Q: The target is the ribosomal processing cysteine protease Prp from Cohnella: MVTITIYRGRDDRIKRFSVTGHAMYDDPGKDIVCAGVSAITVGAVNAIEKLTGLVPEADMKSGWLSATAPQSEEAYRNDQVQLLLEGMIVGLESIVEQYRKHVKIKHALAKEGG

The starting antibody Fv, numbered sequentially along each chain, is: VH: QVQLQQSGADLVRPGASVKLSCTASGFDVFYSYIHWVKQRPEQGLEWIGRINSFLGNIKYAPKFQDKATLTADTSSNTAYLQLSSLTSEDTAVYYCGRINKFDSWGQGTTLTVSS VL: DIVMTQSQKLMSTSVGDRVSITCKASQIIVTNLAWYQQKPGQSPKPLIYLASTRHTGVPDRFTGSGSGTDFTLTINNVQSDDLADYFCLQYGTLPFTFGAGTKLELK

This is the structural model for those sequences.
């Protein structure tokens, strides 16, 4: 089971996300999910940096990815980050719709200041 | 233990190229941001760039875009900095460092460019 | 490029003192600031990241503070082992940039 967790603040803005259980297996359905989730989440991290100039704090290892939404004092850049992250979630939801036995999305409250 | 072991000191002539290595133990280069930094006594520390193979992300500081090339070899767990068209301005100590706010640095490689 | 200014090039102190080293960014950065210690002939050693978070193994007498453009590394109860160069680094916006350093020496 691949689990994506979306952490939102009280303002409903995305603060961080994590992906766990992401590993290659013998099950072809799970392999497709892992590849799709990786492409969408890695793509979002790269798009944020490329398109906004803000560097996400990202930690990763085999089977695990965590990324923190970067912040700017310029509100429009923060809005761009949110749009890219909401776009990432839309892409992930498409995978969940096709592969519900292999992937889920959870929503959680982010800790303050974090 | 996390460690970054850099290649030994090198003496090269102007106009040549050099490839400096940074071999990791205790973590996978593939999943890491590996940064490169140049240090000269009068110029301080200068960030050259970074590479992350998992993300497919290579970035350079503008002043190094035509000087430096960053690569990594996952099978040897080694990152490389290639410097081209060497001049005396490239004489420096070069460090590699792991990501997460440069939490691990290699021991440095002294490069001397001399006629 | 964001210029990181350490206006104090050299600071003299005594063992047991409290010292504050400053770093000013030419543009607002939120908290993506790190501090490093470097002794002669050695590679830089990480002290602080995210403006105020200590790296593992860094003594409690090192504290980082600040946000926006003004950042401070404070060393309480200075020890002789703390005599070194101190650099800030901004890592929020490419290219990453270092301050020129502050040398801490004994009176």
């Amino acid at each position: 089971m691949v689990t994506i967790t979306i952490y939102r603040g009280r303002d409903d803005r995305i603060k961080r996300f994590s992906v766990t259980g992401h590993a290659m297996y013998d099950d072809p359905g799970k392999d497709i999910v892992c590849a799709g989730v990786s492409a969408i989440t890695v793509g979002a991290v790269n798009a944020i940096e490329k398109l906004t100039g803000l560097v996400p704090e990202a930690d990763m290892k085999s089977g695990w990815l965590s990324a923190t939404a970067p912040q700017s004092e310029e509100a429009y850049r923060n809005d761009q980050v949110q749009l890219l992250l909401e776009g990432m979630i839309v892409g992930l939801e498409s995978i969940v719709e096709q592969y519900r036995k292999h992937v889920k999305i959870k929503h959680a409250l982010a800790k303050e200041g974090g | 233990q996390v460690q970054l072991q850099q290649s030994g000191a090198d003496l090269v002539r102007p106009g040549a190229s050099v490839k400096l290595s940074c071999t990791a133990s205790g973590f996978d280069v593939f999943y890491s941001y590996i940064h490169w930094v140049k240090q000269r006594p009068e110029q301080g520390l200068e960030w050259i760039g970074r590479i992350n193979s998992f993300l497919g992300n290579i970035k350079y500081a503008p002043k190094f875009q035509d000087k430096a090339t960053l690569t990594a070899d996952t099978s040897s767990n080694t990152a490389y900095l290639q410097l081209s068209s060497l001049t005396s301005e490239d004489t420096a100590v070069y460090y590699c460092g792991r990501i997460n706010k440069f939490d691990s640095w290699g021991q440095g490689t002294t490069l001397t460019v001399s006629s | 490029d964001i210029v990181m200014t350490q206006s104090q090039k050299l600071m003299s102190t005594s063992v047991g003192d409290r010292v504050s080293i400053t770093c000013k960014a030419s543009q607002i950065i939120v908290t993506n600031l790190a501090w490093y210690q470097q002794k002669p002939g050695q590679s830089p050693k990480p002290l602080i990241y995210l403006a105020s978070t200590r790296h593992t193994g860094v003594p409690d007498r090192f504290t980082g503070s600040g946000s926006g453009t003004d950042f401070t590394l404070t060393i309480n109860n200075v020890q002789s082992d703390d005599l070194a160069d101190y650099f800030c680094l901004q890592y929020g916006t490419l290219p990453f940039t270092f301050g020129a350093g502050t040398k801490l020496e004994l009176k």

A: All structures and binding changes here are computed predictions, not laboratory measurements.

Q: VH Tyr31, in CDR-H1, lies against target Met60, Lys61 and Ser62. What does swapping Tyr31 to Gly do?

A: The variant is predicted to bind far more weakly, and no reliable pose emerges. Glycine has no side chain, so the packing on this stretch is probably lost.

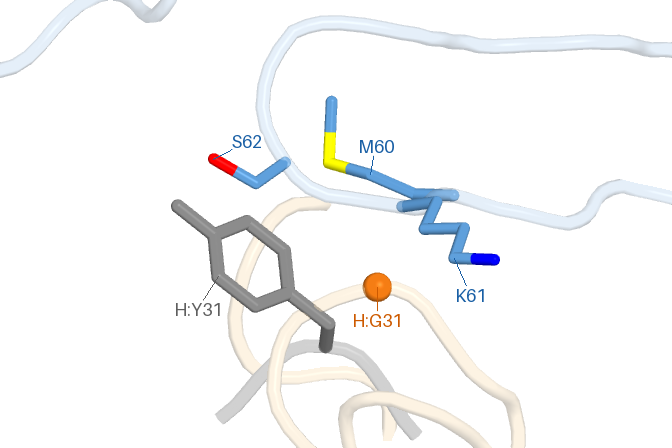
VH Tyr31 to Gly beside target Met60, Lys61 and Ser62, with the old side chain gray, the new residue orange and the target blue. Here and below, any dashes link polar atoms that lie close in one sampled model; the text follows the consensus of the predictions, so the two can differ.

Q: VH Phe102, in CDR-H3, has no consistent target contact. What about Phe102 to Asn?

A: This is predicted to improve binding, and the variant becomes the template. Asn102 just reaches target Asp59, and a small polar amide plausibly suits that acidic neighbor better than a hydrophobic ring.

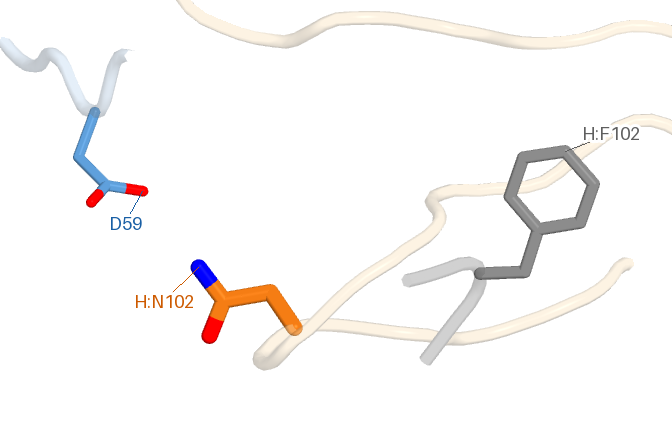
VH Phe102 to Asn near target Asp59, with the old binder laid onto the new pose.

Q: VH Tyr33 grazes target Ala58 and Met60. How does Tyr33 to Trp fare?

A: It is predicted to bind more weakly. Tryptophan brushes the same residues plus target Glu49, so its extra bulk seems to bring no firm packing.

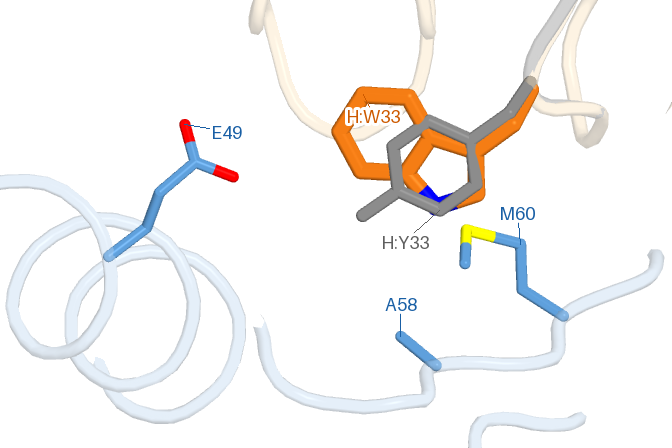
VH Tyr33 to Trp near target Glu49, Ala58 and Met60.

Q: Next come VH Tyr31 to Leu, Arg50 to Lys and Phe54 to Ile. Besides Tyr31's contacts, Arg50 forms a salt bridge with target Glu49, and Phe54 rests on target Val42 and Met60.

A: Together they are predicted to impair binding severely, leaving the pose uncertain. Two rings are gone and the charged side chain is shorter, but their effects cannot be separated.

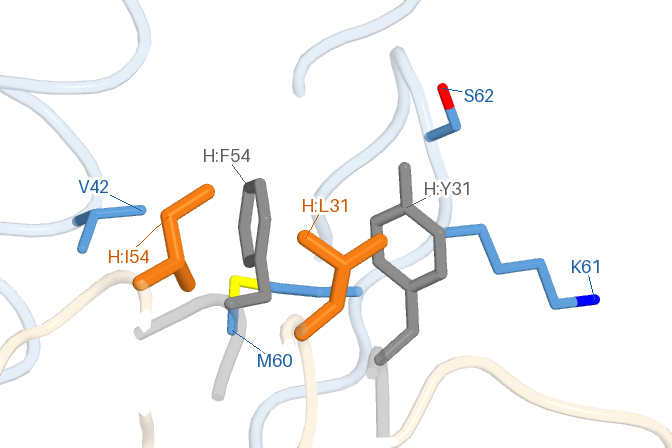
VH Tyr31 to Leu and Phe54 to Ile near target Val42, Met60, Lys61 and Ser62.

Q: VH Leu55, in CDR-H2, sits on target Val42 and Met60, and its backbone hydrogen-bonds to target Asn46. What happens with Leu55 to Lys?

A: The variant is predicted to bind much more weakly, with no dependable pose. Pressing a charge into this hydrophobic patch is probably costly.

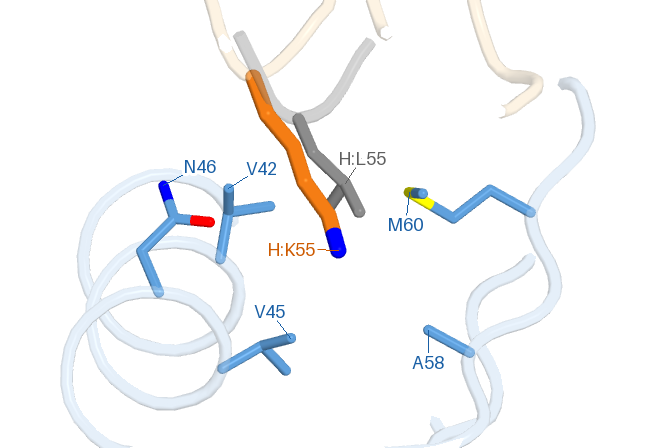
VH Leu55 to Lys near target Val42, Val45, Asn46, Ala58 and Met60.

Q: And VH Leu55 to Thr, with VL Ile28 to Leu and Gly92 to Leu? Ile28 touches target Glu73, and Gly92 makes a backbone-to-backbone hydrogen bond with target Val55.

A: These are predicted to impair binding greatly, and the pose is unresolved. Threonine may be too short and polar to replace Leu55, though the VL swaps could contribute.

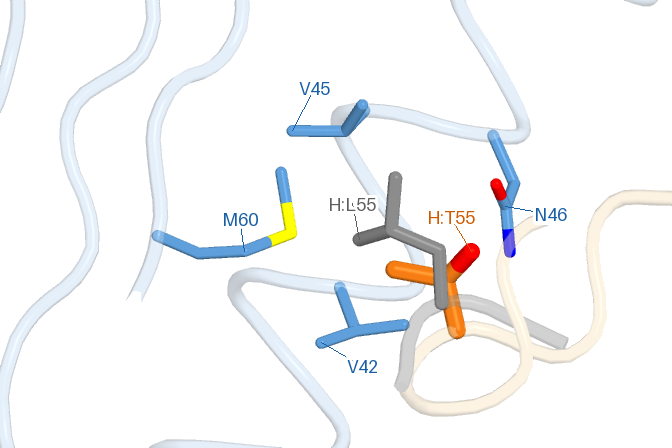
VH Leu55 to Thr near target Val42, Val45, Asn46 and Met60, with the variant laid onto the earlier pose.

Q: VH Asn57 hydrogen-bonds to target Asn46. What if Asn57 to Ile joins VH Tyr33 to Lys, which replaces the ring near target Ala58 and Met60?

A: The pair is predicted to bind far more weakly, without a trustworthy pose. Isoleucine's side chain cannot hydrogen-bond, and lysine brings charge near nonpolar residues. Either could be responsible.

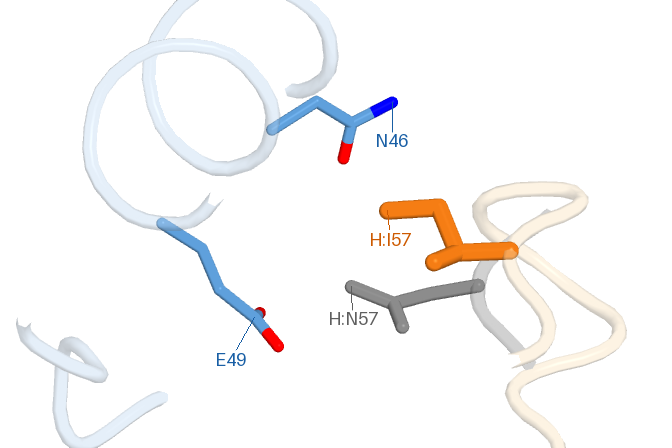
VH Asn57 to Ile near target Asn46 and Glu49.

Q: VL Thr93, in CDR-L3, lightly touches target Gly53 and Val55. Does Thr93 to Ile matter?

A: Predicted binding is about unchanged, so the template stays. Isoleucine only skims Gly53, suggesting this position contributes little.

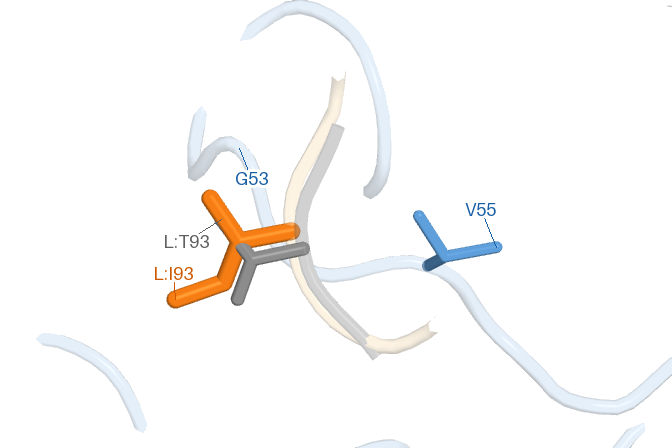
VL Thr93 to Ile near target Gly53 and Val55.

Q: Its neighbor VL Leu94 lies against target Glu49 and Val55. What about Leu94 to Tyr?

A: The prediction hardly moves, and leucine stays. Tyrosine covers the same two residues, apparently with no added benefit.

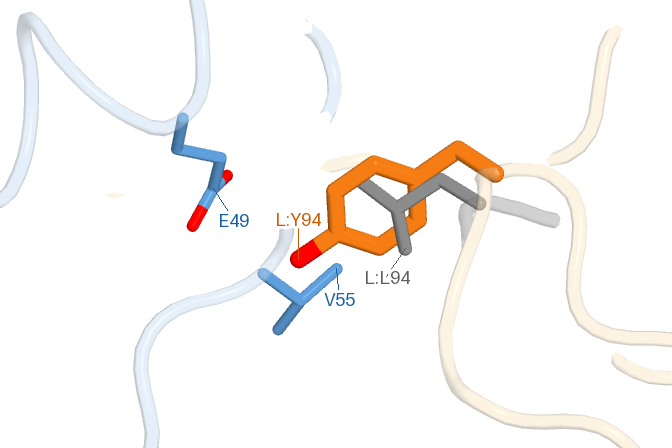
VL Leu94 to Tyr beside target Glu49 and Val55.

Q: Now take VH Phe54 to Tyr, VL Ile28 to Tyr and VL Tyr91 to Ser. Phe54 contacts target Val42 and Met60, Ile28 contacts target Glu73, and Tyr91 has no stable contact.

A: This variant is predicted to bind more tightly and becomes the template. Tyr54 keeps the ring's packing, Tyr28 spans target Ser72 and Glu73, and Ser91 grazes target Val55. Broader coverage may help, but no single swap can be credited.

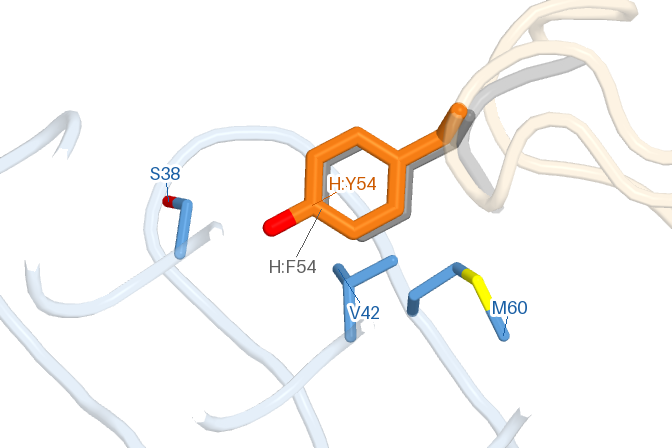
VH Phe54 to Tyr near target Ser38, Val42 and Met60.

Q: What about VH Tyr31 to Ser, VH Tyr33 to Phe and VL Tyr28 to Phe? On the target, these tyrosines respectively cover Met60 to Ser62, brush Val45, Ala58 and Met60, and meet Ser72 and Glu73.

A: The combination is predicted to impair binding sharply, with no settled pose. The phenylalanine swaps remove only hydroxyls, so losing the ring at VH 31 is the likeliest cause.

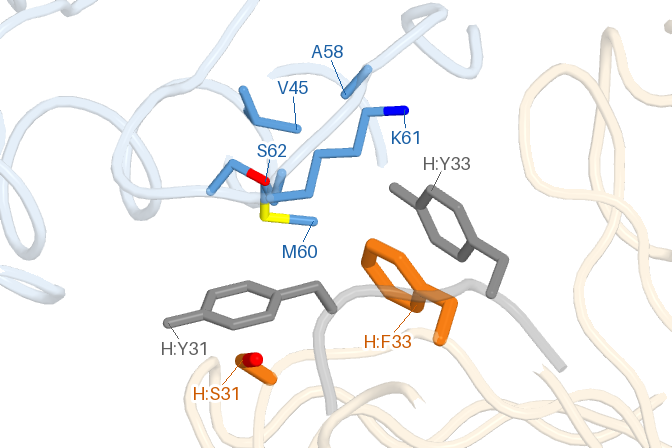
VH Tyr31 to Ser and Tyr33 to Phe near target Val45, Ala58, Met60, Lys61 and Ser62.

Q: VH Tyr54 rests on target Val42 and Met60, and VL Leu94 on target Glu49 and Val55. How do Tyr54 to Trp and Leu94 to Met fare together?

A: The variant is predicted to bind much more weakly, and its placement is uncertain. Tryptophan may be too large for this site, though methionine could share the blame.

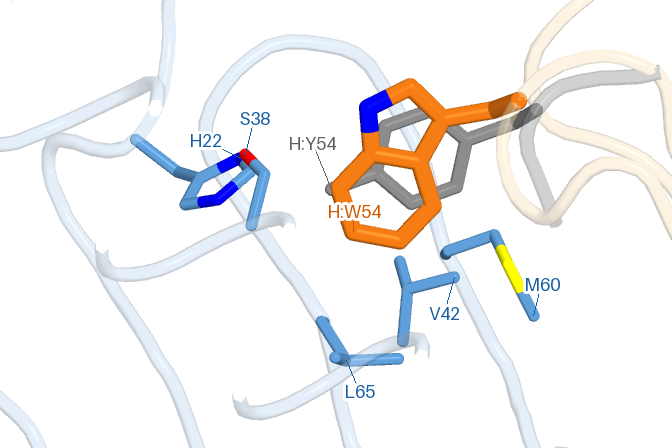
VH Tyr54 to Trp near target His22, Ser38, Val42, Met60 and Leu65.

Q: In the template, VH Lys59 forms a salt bridge with target Glu49. What follows from Lys59 to Asn with VH Tyr31 to Asn, beside target Met60 to Ser62?

A: They are predicted to impair binding heavily, and no reliable pose appears. A positive charge and an aromatic surface go at once, and both losses may matter.

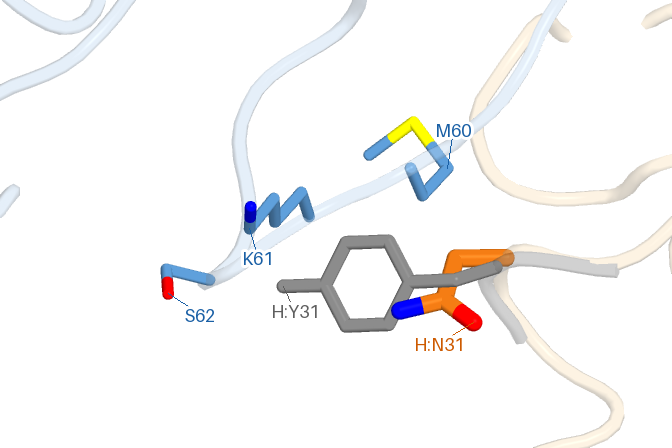
VH Tyr31 to Asn near target Met60, Lys61 and Ser62.

Q: Consider VL Tyr28 to Ile, Val30 to Asn and Gly92 to Asn. Tyr28 meets target Ser72 and Glu73, Val30 meets target Gln71, and Gly92 bonds to target Val55's backbone.

A: This variant is predicted to bind more weakly. Asn92 keeps that bond and adds one to Gln71's backbone, but Ile28 loses Ser72 and Asn30 only brushes Gln71. The lost CDR-L1 packing may outweigh the new bond.

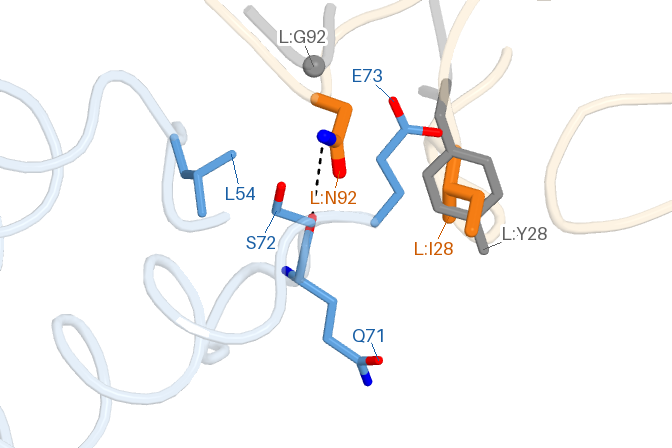
VL Gly92 to Asn and Tyr28 to Ile near target Leu54, Gln71, Ser72 and Glu73.

Q: What about VH Tyr31 to Gln with VL Gly92 to Leu, changing the residues that meet target Met60 to Ser62 and target Val55?

A: The pair is predicted to bind far more weakly. Gln31 touches target Lys61 and hydrogen-bonds to the backbone of Lys61 and Ser62, but loses Met60. Leu92 keeps the Val55 bond and reaches target Leu54. Elsewhere, VH Lys59 and VL Leu94 lose contact with target Glu49. The new hydrogen bonds seem a poor substitute for the ring.

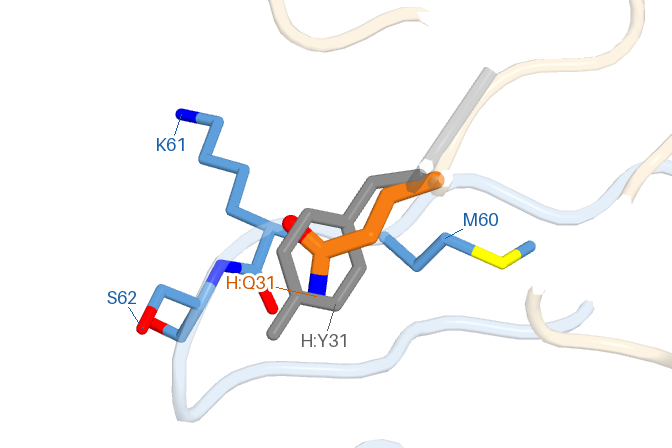
VH Tyr31 to Gln near target Met60, Lys61 and Ser62.

Q: VL Leu94 still lies on target Glu49 and Val55. What does Leu94 to Tyr do in this template?

A: Predicted binding is again much the same, and the swap is not kept. Tyrosine retains the packing and hydrogen-bonds to Glu49, but VH Lys59's salt bridge and VL Gly92's backbone bond disappear, perhaps cancelling the gain.

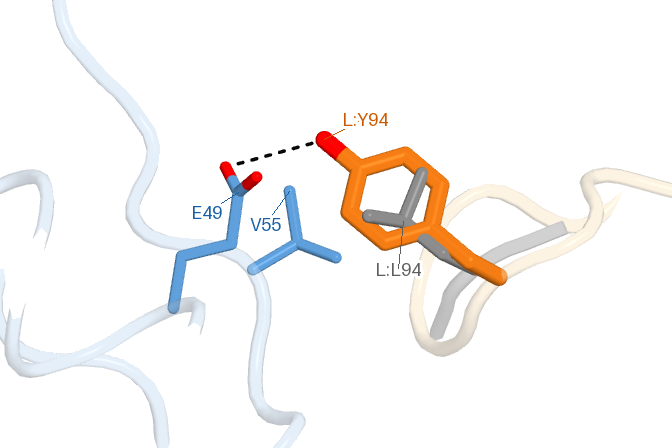
VL Leu94 to Tyr beside target Glu49 and Val55.

Q: And VH Tyr31 to Ser alone, at its contact with target Met60, Lys61 and Ser62?

A: It is predicted to impair binding drastically, leaving no dependable pose. This swap could by itself explain the earlier loss that included it. Like glycine, serine is probably too small to cover this stretch.

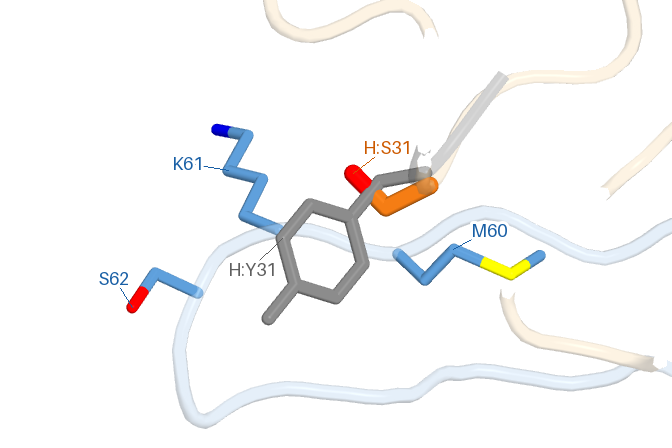
VH Tyr31 to Ser near target Met60, Lys61 and Ser62.

Q: VL Gly92 bonds to target Val55's backbone, and VL Phe96 leans on the same residue. What about Gly92 to Leu with Phe96 to Ile?

A: The variant is predicted to bind more tightly and becomes the template. Leu92 keeps the bond and adds hydrophobic packing on target Leu54, while Ile96 has no lasting contact and VL Leu94 loses target Glu49. The added packing may explain the gain, although neither swap appears alone. It also suggests that the earlier losses involving Leu92 came from the accompanying swaps.

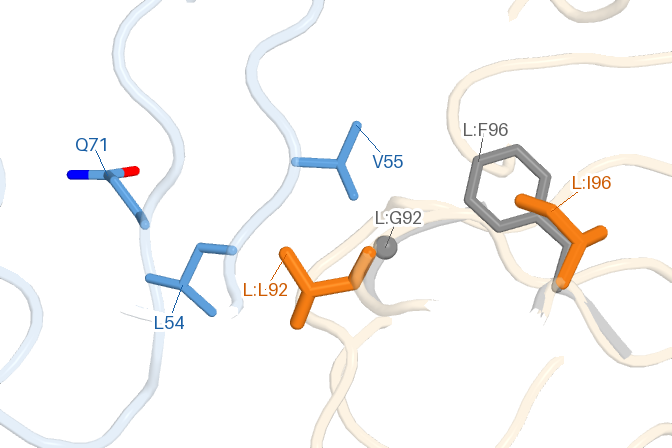
VL Gly92 to Leu and Phe96 to Ile near target Leu54, Val55 and Gln71.

Q: Which design is best overall?

A: This last template, which is predicted to bind far more tightly than the start, with a confidently modelled interface. It carries VH Tyr54 and Asn102, and VL Tyr28, Ser91, Leu92 and Ile96: VH: QVQLQQSGADLVRPGASVKLSCTASGFDVFYSYIHWVKQRPEQGLEWIGRINSYLGNIKYAPKFQDKATLTADTSSNTAYLQLSSLTSEDTAVYYCGRINKNDSWGQGTTLTVSS VL: DIVMTQSQKLMSTSVGDRVSITCKASQYIVTNLAWYQQKPGQSPKPLIYLASTRHTGVPDRFTGSGSGTDFTLTINNVQSDDLADYFCLQSLTLPITFGAGTKLELK

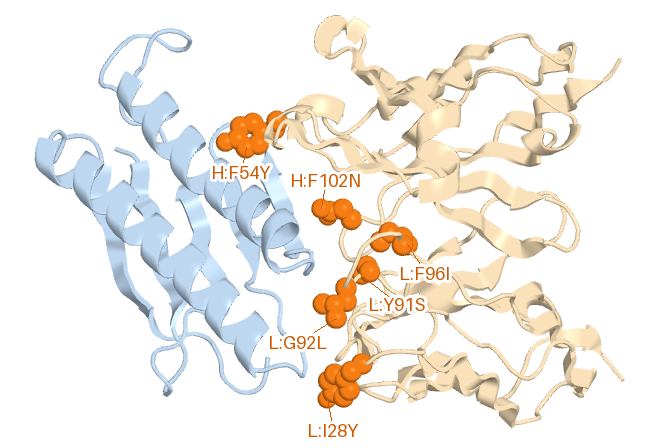
The final complex, with the target pale blue, the binder pale orange and the side chains that differ from the start as orange spheres.

Q: What does this target want from a binder?

A: The predictions favor tyrosine at VH 31 against target Met60 to Ser62, and a phenylalanine or tyrosine at VH 54 with leucine at VH 55 over target Val42 and Met60. Polar partners surround this patch in the final model: VH Arg50 pairs with target Glu49, VH Asn57 bonds to target Asn46 and Glu49, and VH Asn100 and Asn102 bond to target Glu57 and Asp59, respectively.

In VL, they favor Leu92 on target Leu54 with its backbone bond to target Val55, leucine or tyrosine at 94, and Tyr28 and Val30 against target Glu73 and Gln71, though support for 28, 30 and 92 comes from combined swaps.

They argue against shrinking VH Tyr31, putting a positive charge at VH 55, using tryptophan at VH 33 and possibly 54, and trading packing for extra hydrogen bonds.